# Substitutions in a nanobody against Acinetobacter signal peptidase

Target, signal peptidase from Acinetobacter: MIKKVLFLVFLGLTISSVQAFDKNQVDLDKEFWGTWTLYNPQTKCTEVFNFKKPGAFIYQVNKKQLVGDFAVVRSNSSGLDLLMMNVKTDNKLEGCVGDQQDYSNVNIQLALKWTSPKRAEVCTDAEAKQCSGLFLMKSK

Starting nanobody, numbered sequentially along the chain: QLQLVESGGGLVQAGGSMRLSCAASGSISNYRMGWHRQAPGKQRELVAAISNGRTYYDDSVKGRFTISRDNTKNTVYLQMNSLKVEDTAVYYCARPSPILDGLYYWGQGTQVTVSS

Co-folded model of the target and the binder:
Amino acid sequence: MIKKVLFLVFLGLTISSVQAFDKNQVDLDKEFWGTWTLYNPQTKCTEVFNFKKPGAFIYQVNKKQLVGDFAVVRSNSSGLDLLMMNVKTDNKLEGCVGDQQDYSNVNIQLALKWTSPKRAEVCTDAEAKQCSGLFLMKSK
Amino acid sequence: QLQLVESGGGLVQAGGSMRLSCAASGSISNYRMGWHRQAPGKQRELVAAISNGRTYYDDSVKGRFTISRDNTKNTVYLQMNSLKVEDTAVYYCARPSPILDGLYYWGQGTQVTVSS
């Protein structure tokens, strides 16, 4: 045990700290636009996001569609970015779990924990205290 | 950032009553709000839920528990009557996410302890 700790300390003279993916490698102005998908293995559903210039989104799951405006905000205080969506319309059709709640005029705030320029875990808070284990992945 | 804060828990004798509150920092009117509970050594389970015009109760609490909400105060309530020792648990308020089916925003929970 002590020898392994001392070995790591000596290697630490050149070791960069082991860190999560550096989100500054993600160029939000280039990479975020387009189609992103998320597969939920518990529900067996794929959720599709289309982020369109200059700031519109379309979300689809099963028959349900949400349409509105979005912004992605780079946080200076955490390793996460914020995805903010203002839903304008909900077609009120069935989503994956059969809930037909009307989400017109709601605001959604999620946090993105980047693992690559094309992959992020979705969390409900910017401090990553409640992360989903679900990943938003760029299609092309 | 949505915050959910539960209150009203504590110690109560079997047969007694208790009312839990969940204050939300944002609107709840568009959501199917829920109370869940987690007893020691058990998985978290849905106890009651409320949406527009509909309520749900787990069979173990039907007739004893009542869920309600006040949308103007962004608050959800759970009235618990005829409490039993097996109702002892941490009670959590939950709001679903509009996207990512099955994703919930949770409060920190409030302890309910029912003594015999």
């Amino acid at each position: 045990m002590i020898k392994k700790v001392l070995f790591l300390v000596f290697l630490g003279l050149t070791i960069s700290s082991v860190q999560a993916f550096d989100k500054n490698q993600v160029d939000l102005d280039k990479e975020f636009w387009g189609t992103w998908t998320l597969y939920n293995p518990q529900t067996k559903c794929t959720e599709v996001f289309n982020f369109k210039k200059p700031g519109a989104f379309i979300y689809q799951v099963n028959k349900k569609q949400l349409v509105g405006d979005f912004a992605v905000v780079r946080s200076n205080s955490s390793g996460l970015d914020l995805l903010m969506m203002n839903v304008k319309t909900d077609n009120k059709l069935e989503g994956c779990v059969g809930d037909q709640q009307d989400y017109s005029n709601v605001n959604i705030q999620l946090a993105l924990k980047w693992t690559s320029p094309k992959r992020a875990e979705v969390c409900t808070d910017a401090e990553a205290k409640q992360c989903s284990g679900l990943f938003l992945m760029k299609s092309k | 950032q949505l915050q959910l804060v539960e209150s009203g828990g504590g110690l109560v004798q079997a047969g007694g009553s208790m009312r839990l509150s969940c204050a939300a920092s944002g609107s709840i009117s568009n959501y199917r709000m829920g109370w869940h509970r987690q007893a020691p050594g058990k998985q978290r389970e849905l106890v009651a839920a409320i949406s527009n015009g509909r309520t749900y109760y787990d069979d173990s609490v039907k007739g004893r528990f009542t869920i309600s909400r006040d949308n103007t105060k962004n608050t959800v309530y759970l009235q618990m009557n005829s409490l039993k020792v097996e109702d002892t648990a941490v009670y959590y308020c939950a709001r679903p996410s509009p996207i990512l089916d099955g994703l919930y925003y949770w409060g920190q929970g409030t302890q309910v302890t029912v003594s015999s």

All structures and binding outcomes here are predictions, and none has been measured.

(1) The variant with Y to F at position 31 and P to F at position 98 is predicted to bind worse than the starting design, which remains the reference. In the reference, Y31 in CDR1 rests on target Y103, and P98 in CDR3 lies against target Y103 and I108. The variant cannot be placed reliably, so neither the missing hydroxyl nor the larger ring can be singled out.

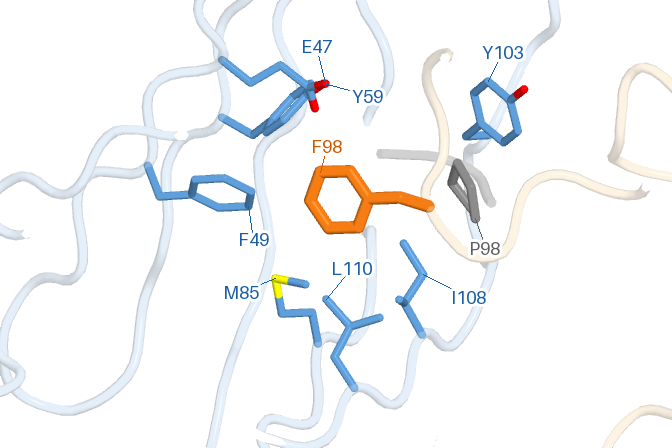
P to F at position 98 near target F49, Y103 and I108, with the old side chain gray, the new one orange and target residues blue. These views use one predicted model apiece and draw its polar contacts as dashes; some don't hold up in repeat predictions, and the text doesn't count them.

(2) Should P to L at position 98 and D to Q at position 101 be made, predicted recognition of the target deteriorates sharply. Binder D101 hydrogen-bonds to the backbone of target C96 and V97, while its own backbone bonds to target N40 and E47. Losing both its carboxylate and the rigid proline may unsettle CDR3, although no dependable pose confirms this.

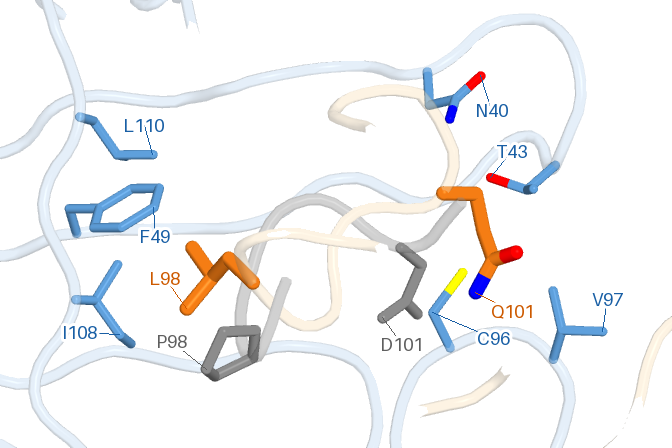
P to L at position 98 and D to Q at position 101, near target C96, V97 and I108.

(3) The variant with S to L at position 97 and D to G at position 101 looks like an improvement in the predictions and becomes the reference. Binder S97 only grazes target Y103, whereas L97 packs against target T124. G101 keeps just the backbone bond to target N40, but removes a negative charge beside target E47. Binder Y31 also moves from target Y103 to V106 and N107. Added packing, reduced repulsion or both could explain the gain.

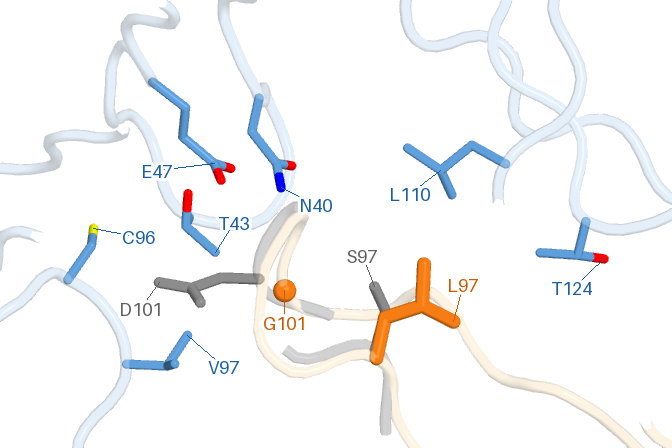
S to L at position 97 and D to G at position 101, near target N40, E47 and T124.

(4) After G to A at position 102 and Y to L at position 104, computed binding is far worse than that of the reference. Binder G102 only brushes target Q42, and Y104 makes marginal contact with target T124 and Q130. These contacts do not explain the loss, and the variant has no reliable pose. Either residue may help shape the loop.

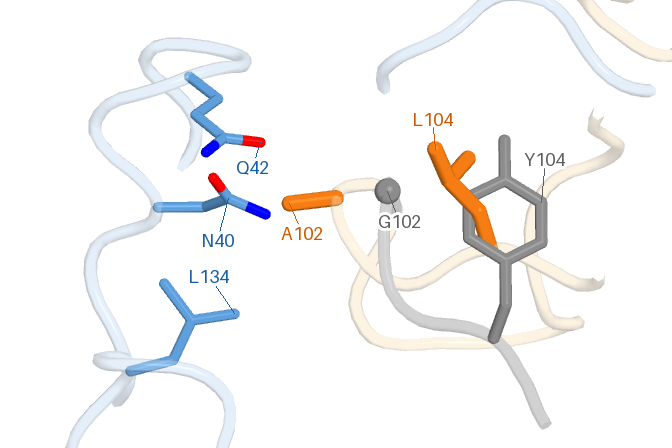
G to A at position 102 and Y to L at position 104, near target N40, Q42 and L134.

(5) The variant with N to T at position 30 and P to I at position 98 is expected to bind far worse. In the reference, the backbone of N30 bonds to target Q101, and P98 sits against target Y103 and I108. The variant's placement is uncertain. Isoleucine is nonpolar but lacks proline's ring, so backbone shape may matter, though the threonine could also be responsible.

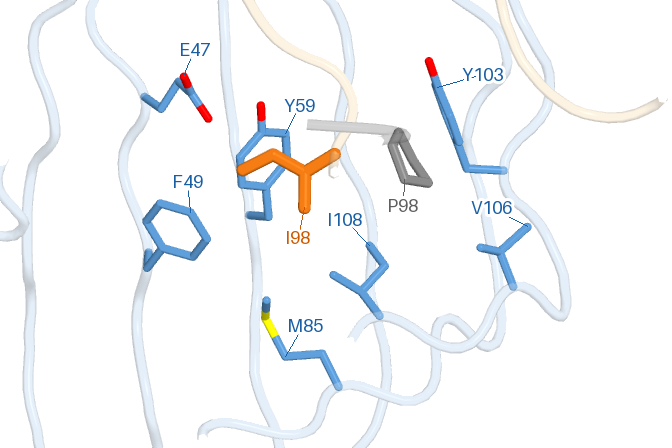
P to I at position 98, near target Y59, Y103 and I108.

(6) Should Y to T at position 31 and L to Y at position 100 be made, modelled recognition deteriorates greatly. Binder Y31 lies on target V106 and bonds to the backbone of N107, while binder L100 fills a nonpolar patch of target L38, L110 and V122. Threonine may be too short for the first site, or tyrosine too large for the second. No trustworthy complex emerges to decide between them.

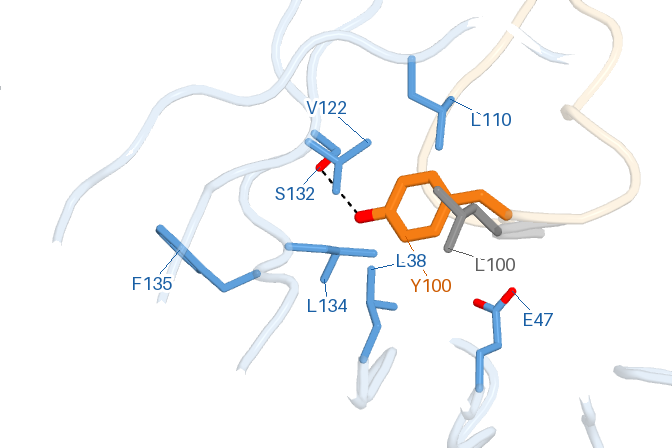
L to Y at position 100, near target L38, L110 and V122.

(7) With L to V at position 100 and G to E at position 101, the variant looks like a step forward in predicted binding and becomes the reference. V100 packs only against target L38, and its backbone bonds to target E47 and Y59. E101 extends along target E47, V61, G95 and V97, bonds to the backbone of C96 and V97, and forms a salt bridge with target K64. Glutamate's reach plausibly outweighs the nearby like charge of target E47, although its effect is not separated from valine's.

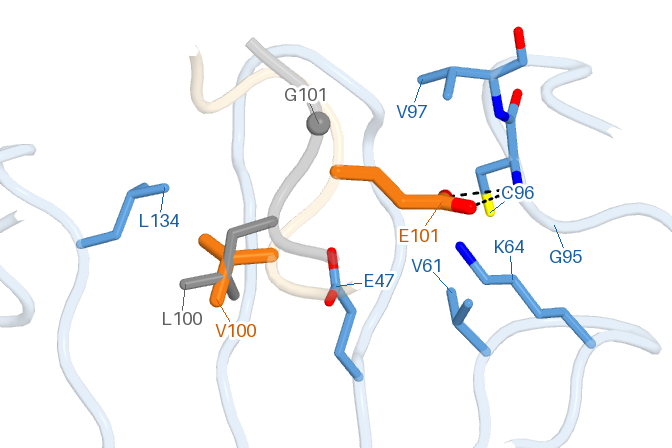
L to V at position 100 and G to E at position 101, near target E47, K64, C96 and V97.

(8) After R to K at position 32 and R to W at position 54, predicted binding is worse than that of the reference. Binder R32 scarcely meets target D99 and Q101, whereas K32 contacts both and forms a salt bridge with D99. Position 54, in CDR2, has no steady target contact with either side chain. Binder N30 and Y31 change partners, but the contacts do not clearly explain the decline.

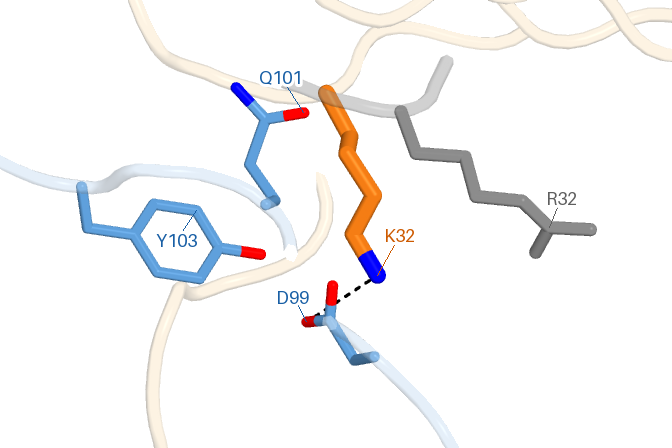
R to K at position 32, near target D99, Q101 and Y103.

(9) The variant with E to G at position 101 and L to E at position 103 is predicted to bind far worse. Glycine retains the backbone bonds to target N40 and E47 but gives up glutamate's packing, salt bridge and bonds to target C96 and V97. Binder residue 103 leaves target T124 and S132 for L134, a poor partner for a carboxylate. Both changes may contribute.

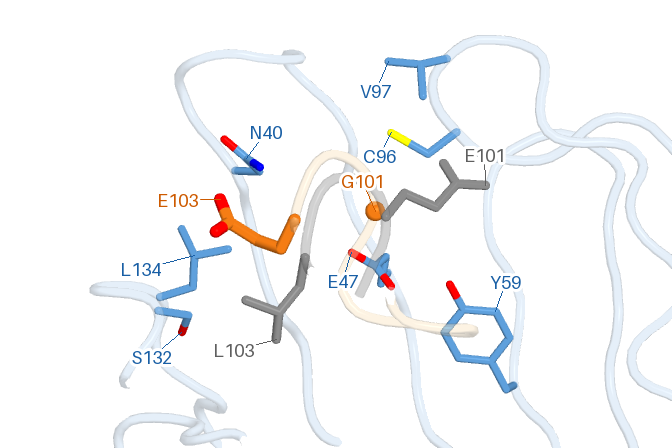
E to G at position 101 and L to E at position 103, near target C96, V97, S132 and L134.

(10) Should P to T at position 98 and E to S at position 101 be made, recognition is expected to deteriorate. T98 still touches target I108 but loses target Y103 and the backbone bond to target K64. S101 hydrogen-bonds to target E47 and seems too short to reach C96 and V97. The pose shifts, and binder I99 loses target F49, suggesting that the replaced residues help seat the loop.

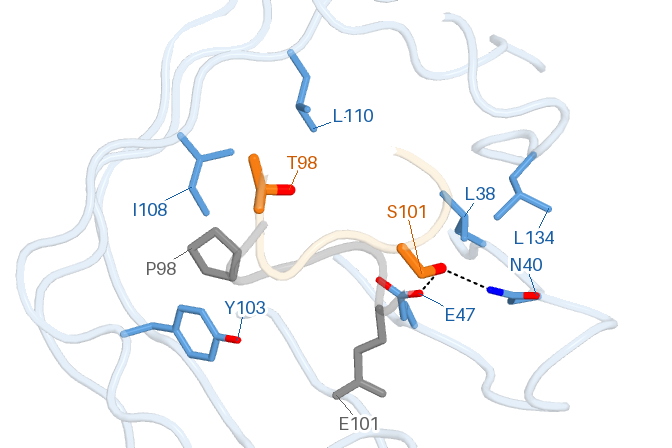
P to T at position 98 and E to S at position 101, near target E47, Y103 and I108.

(11) The variant with I to W at position 99 and V to R at position 100 looks like a large step backward in the predictions. Binder I99 nestles among target F49, Y59, M85, I108 and L110, and V100 meets target L38. Tryptophan may overfill this hydrophobic pocket, and arginine brings charge to a nonpolar contact. Without a credible pose, both explanations remain tentative.

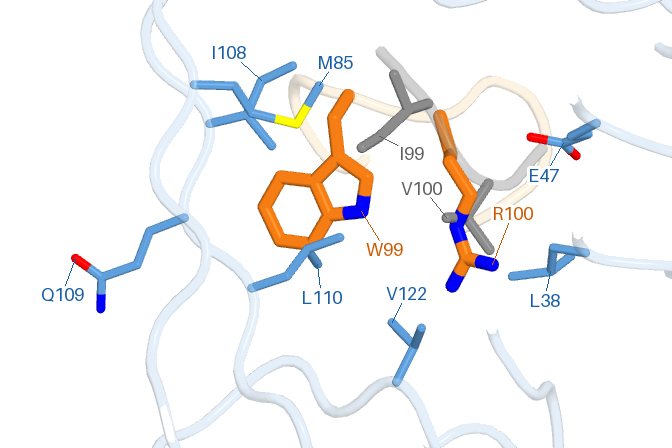
I to W at position 99 and V to R at position 100, laid onto the reference pose near target L38, M85 and I108.

(12) After Y to L at position 31 and V to K at position 100, computed binding falls far below that of the reference. The substitutions remove the aromatic ring lying on target Y103 and put a charge at the position facing target L38. The binder finds no convincing placement, and any attraction between lysine and nearby target E47 appears insufficient to compensate.

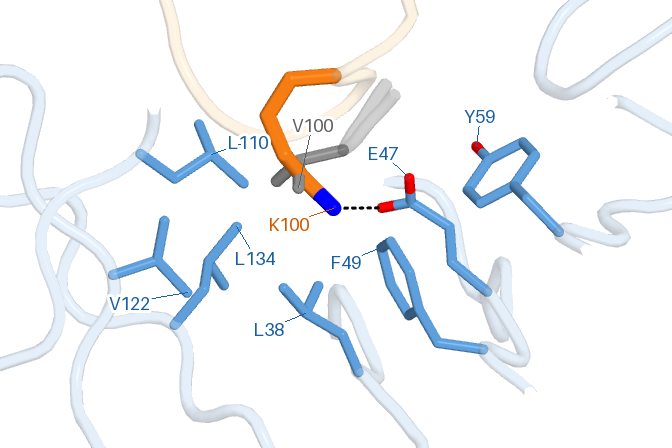
V to K at position 100, near target L38, E47 and V122.

(13) The variant with R to L at position 54 and L to I at position 103 is predicted to bind about equally, and the reference is kept. Position 54 again makes no lasting target contact. I103 stays on target S132 and trades T124 for L134, suggesting that this surface accepts either aliphatic shape.

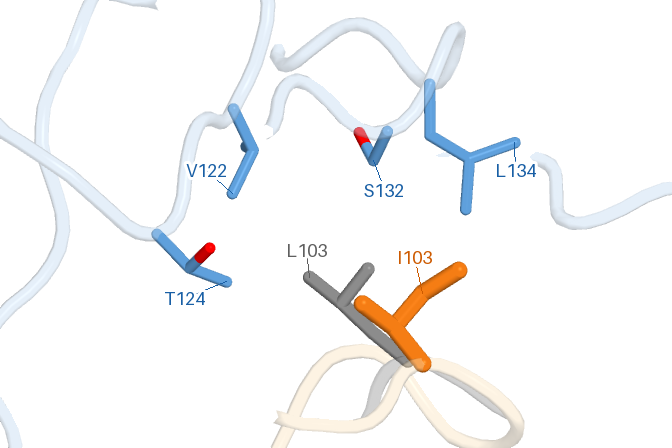
L to I at position 103, near target T124, S132 and L134.

(14) Should L to S at position 97 and I to V at position 99 be made, predicted recognition improves, and this variant becomes the reference. Restoring serine gives up leucine's packing against target L110 and T124. V99 keeps target F49, Y59 and I108 but releases M85 and L110, and binder E101 loses its salt bridge with target K64. These losses do not explain the gain, though smaller side chains may let the loop settle with less strain.

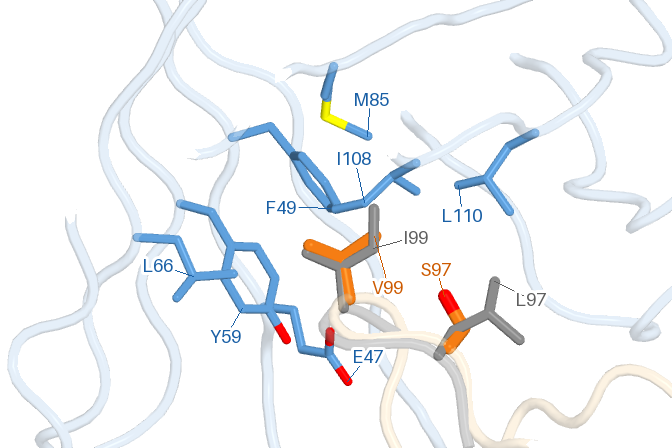
L to S at position 97 and I to V at position 99, near target F49, Y59, I108 and L110.

(15) With V to N at position 100 and E to D at position 101, the variant looks like a major setback for modelled binding. Asparagine puts a polar amide where valine meets target L38. Aspartate keeps the charge but shortens the side chain that runs along target V61 and G95 to V97. No reliable pose results, and since the starting design accommodates aspartate, asparagine is the likelier, though unproven, cause.

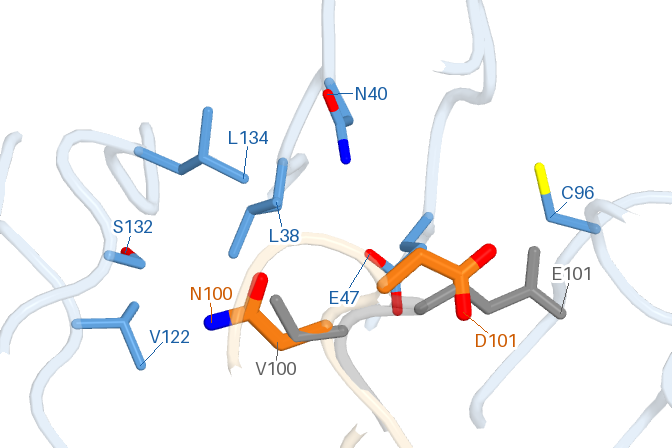
V to N at position 100 and E to D at position 101, near target L38, E47 and C96.

(16) After V to F at position 100 and E to G at position 101, predicted binding is far worse than that of the reference. F100 reaches beyond target L38 to F49, L110, V122 and L136. G101 keeps only its backbone bonds to target N40 and E47, and binder P98 loses its bond to target K64. The wider hydrophobic contact may fail to replace glutamate's interactions, or the ring may itself strain the loop.

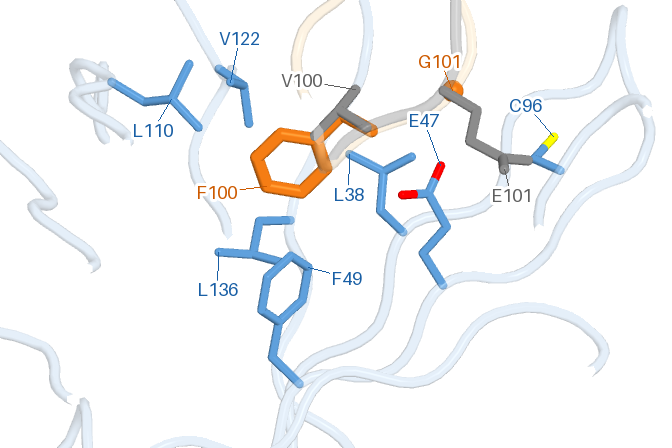
V to F at position 100 and E to G at position 101, near target L38, E47, F49 and V122.

The best design overall is variant 14, which is predicted to bind far better than the start and has a confidently modelled interface. It carries I to V at position 99, L to V at position 100 and D to E at position 101.

Final sequence: QLQLVESGGGLVQAGGSMRLSCAASGSISNYRMGWHRQAPGKQRELVAAISNGRTYYDDSVKGRFTISRDNTKNTVYLQMNSLKVEDTAVYYCARPSPVVEGLYYWGQGTQVTVSS

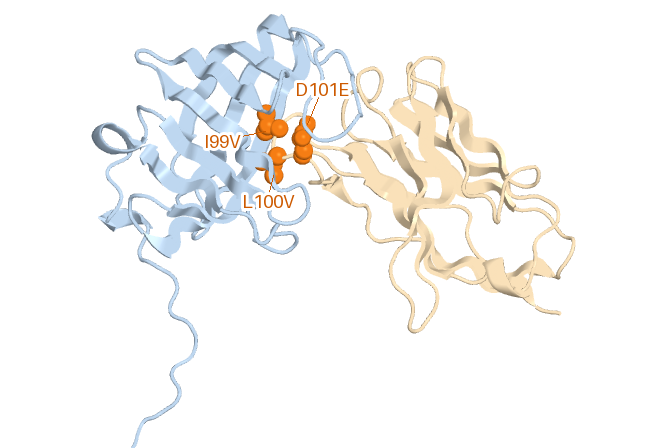
The final complex, with the target pale blue, the binder pale orange and side chains that differ from the start as orange spheres.

The predictions favor an interface carried by binder positions 98 to 101 of CDR3. They favor proline at 98 against target Y103 and I108, a compact aliphatic residue at 99 among target F49, Y59 and I108, and another at 100 against target L38. At 101 they favor glutamate, which packs along the target and bonds to the backbone of C96 and V97, with no apparent need for a salt bridge. Support comes from binder Y31 on target Y103, and from leucine or isoleucine at 103 near target S132.

Because every substitution is paired with another, these preferences are inferences. With that caveat, the predictions argue against replacing P98, placing a bulky ring at 99, putting aromatic, polar or charged residues at 100, shortening E101, introducing an acid at 103, or changing G102 and Y104 together.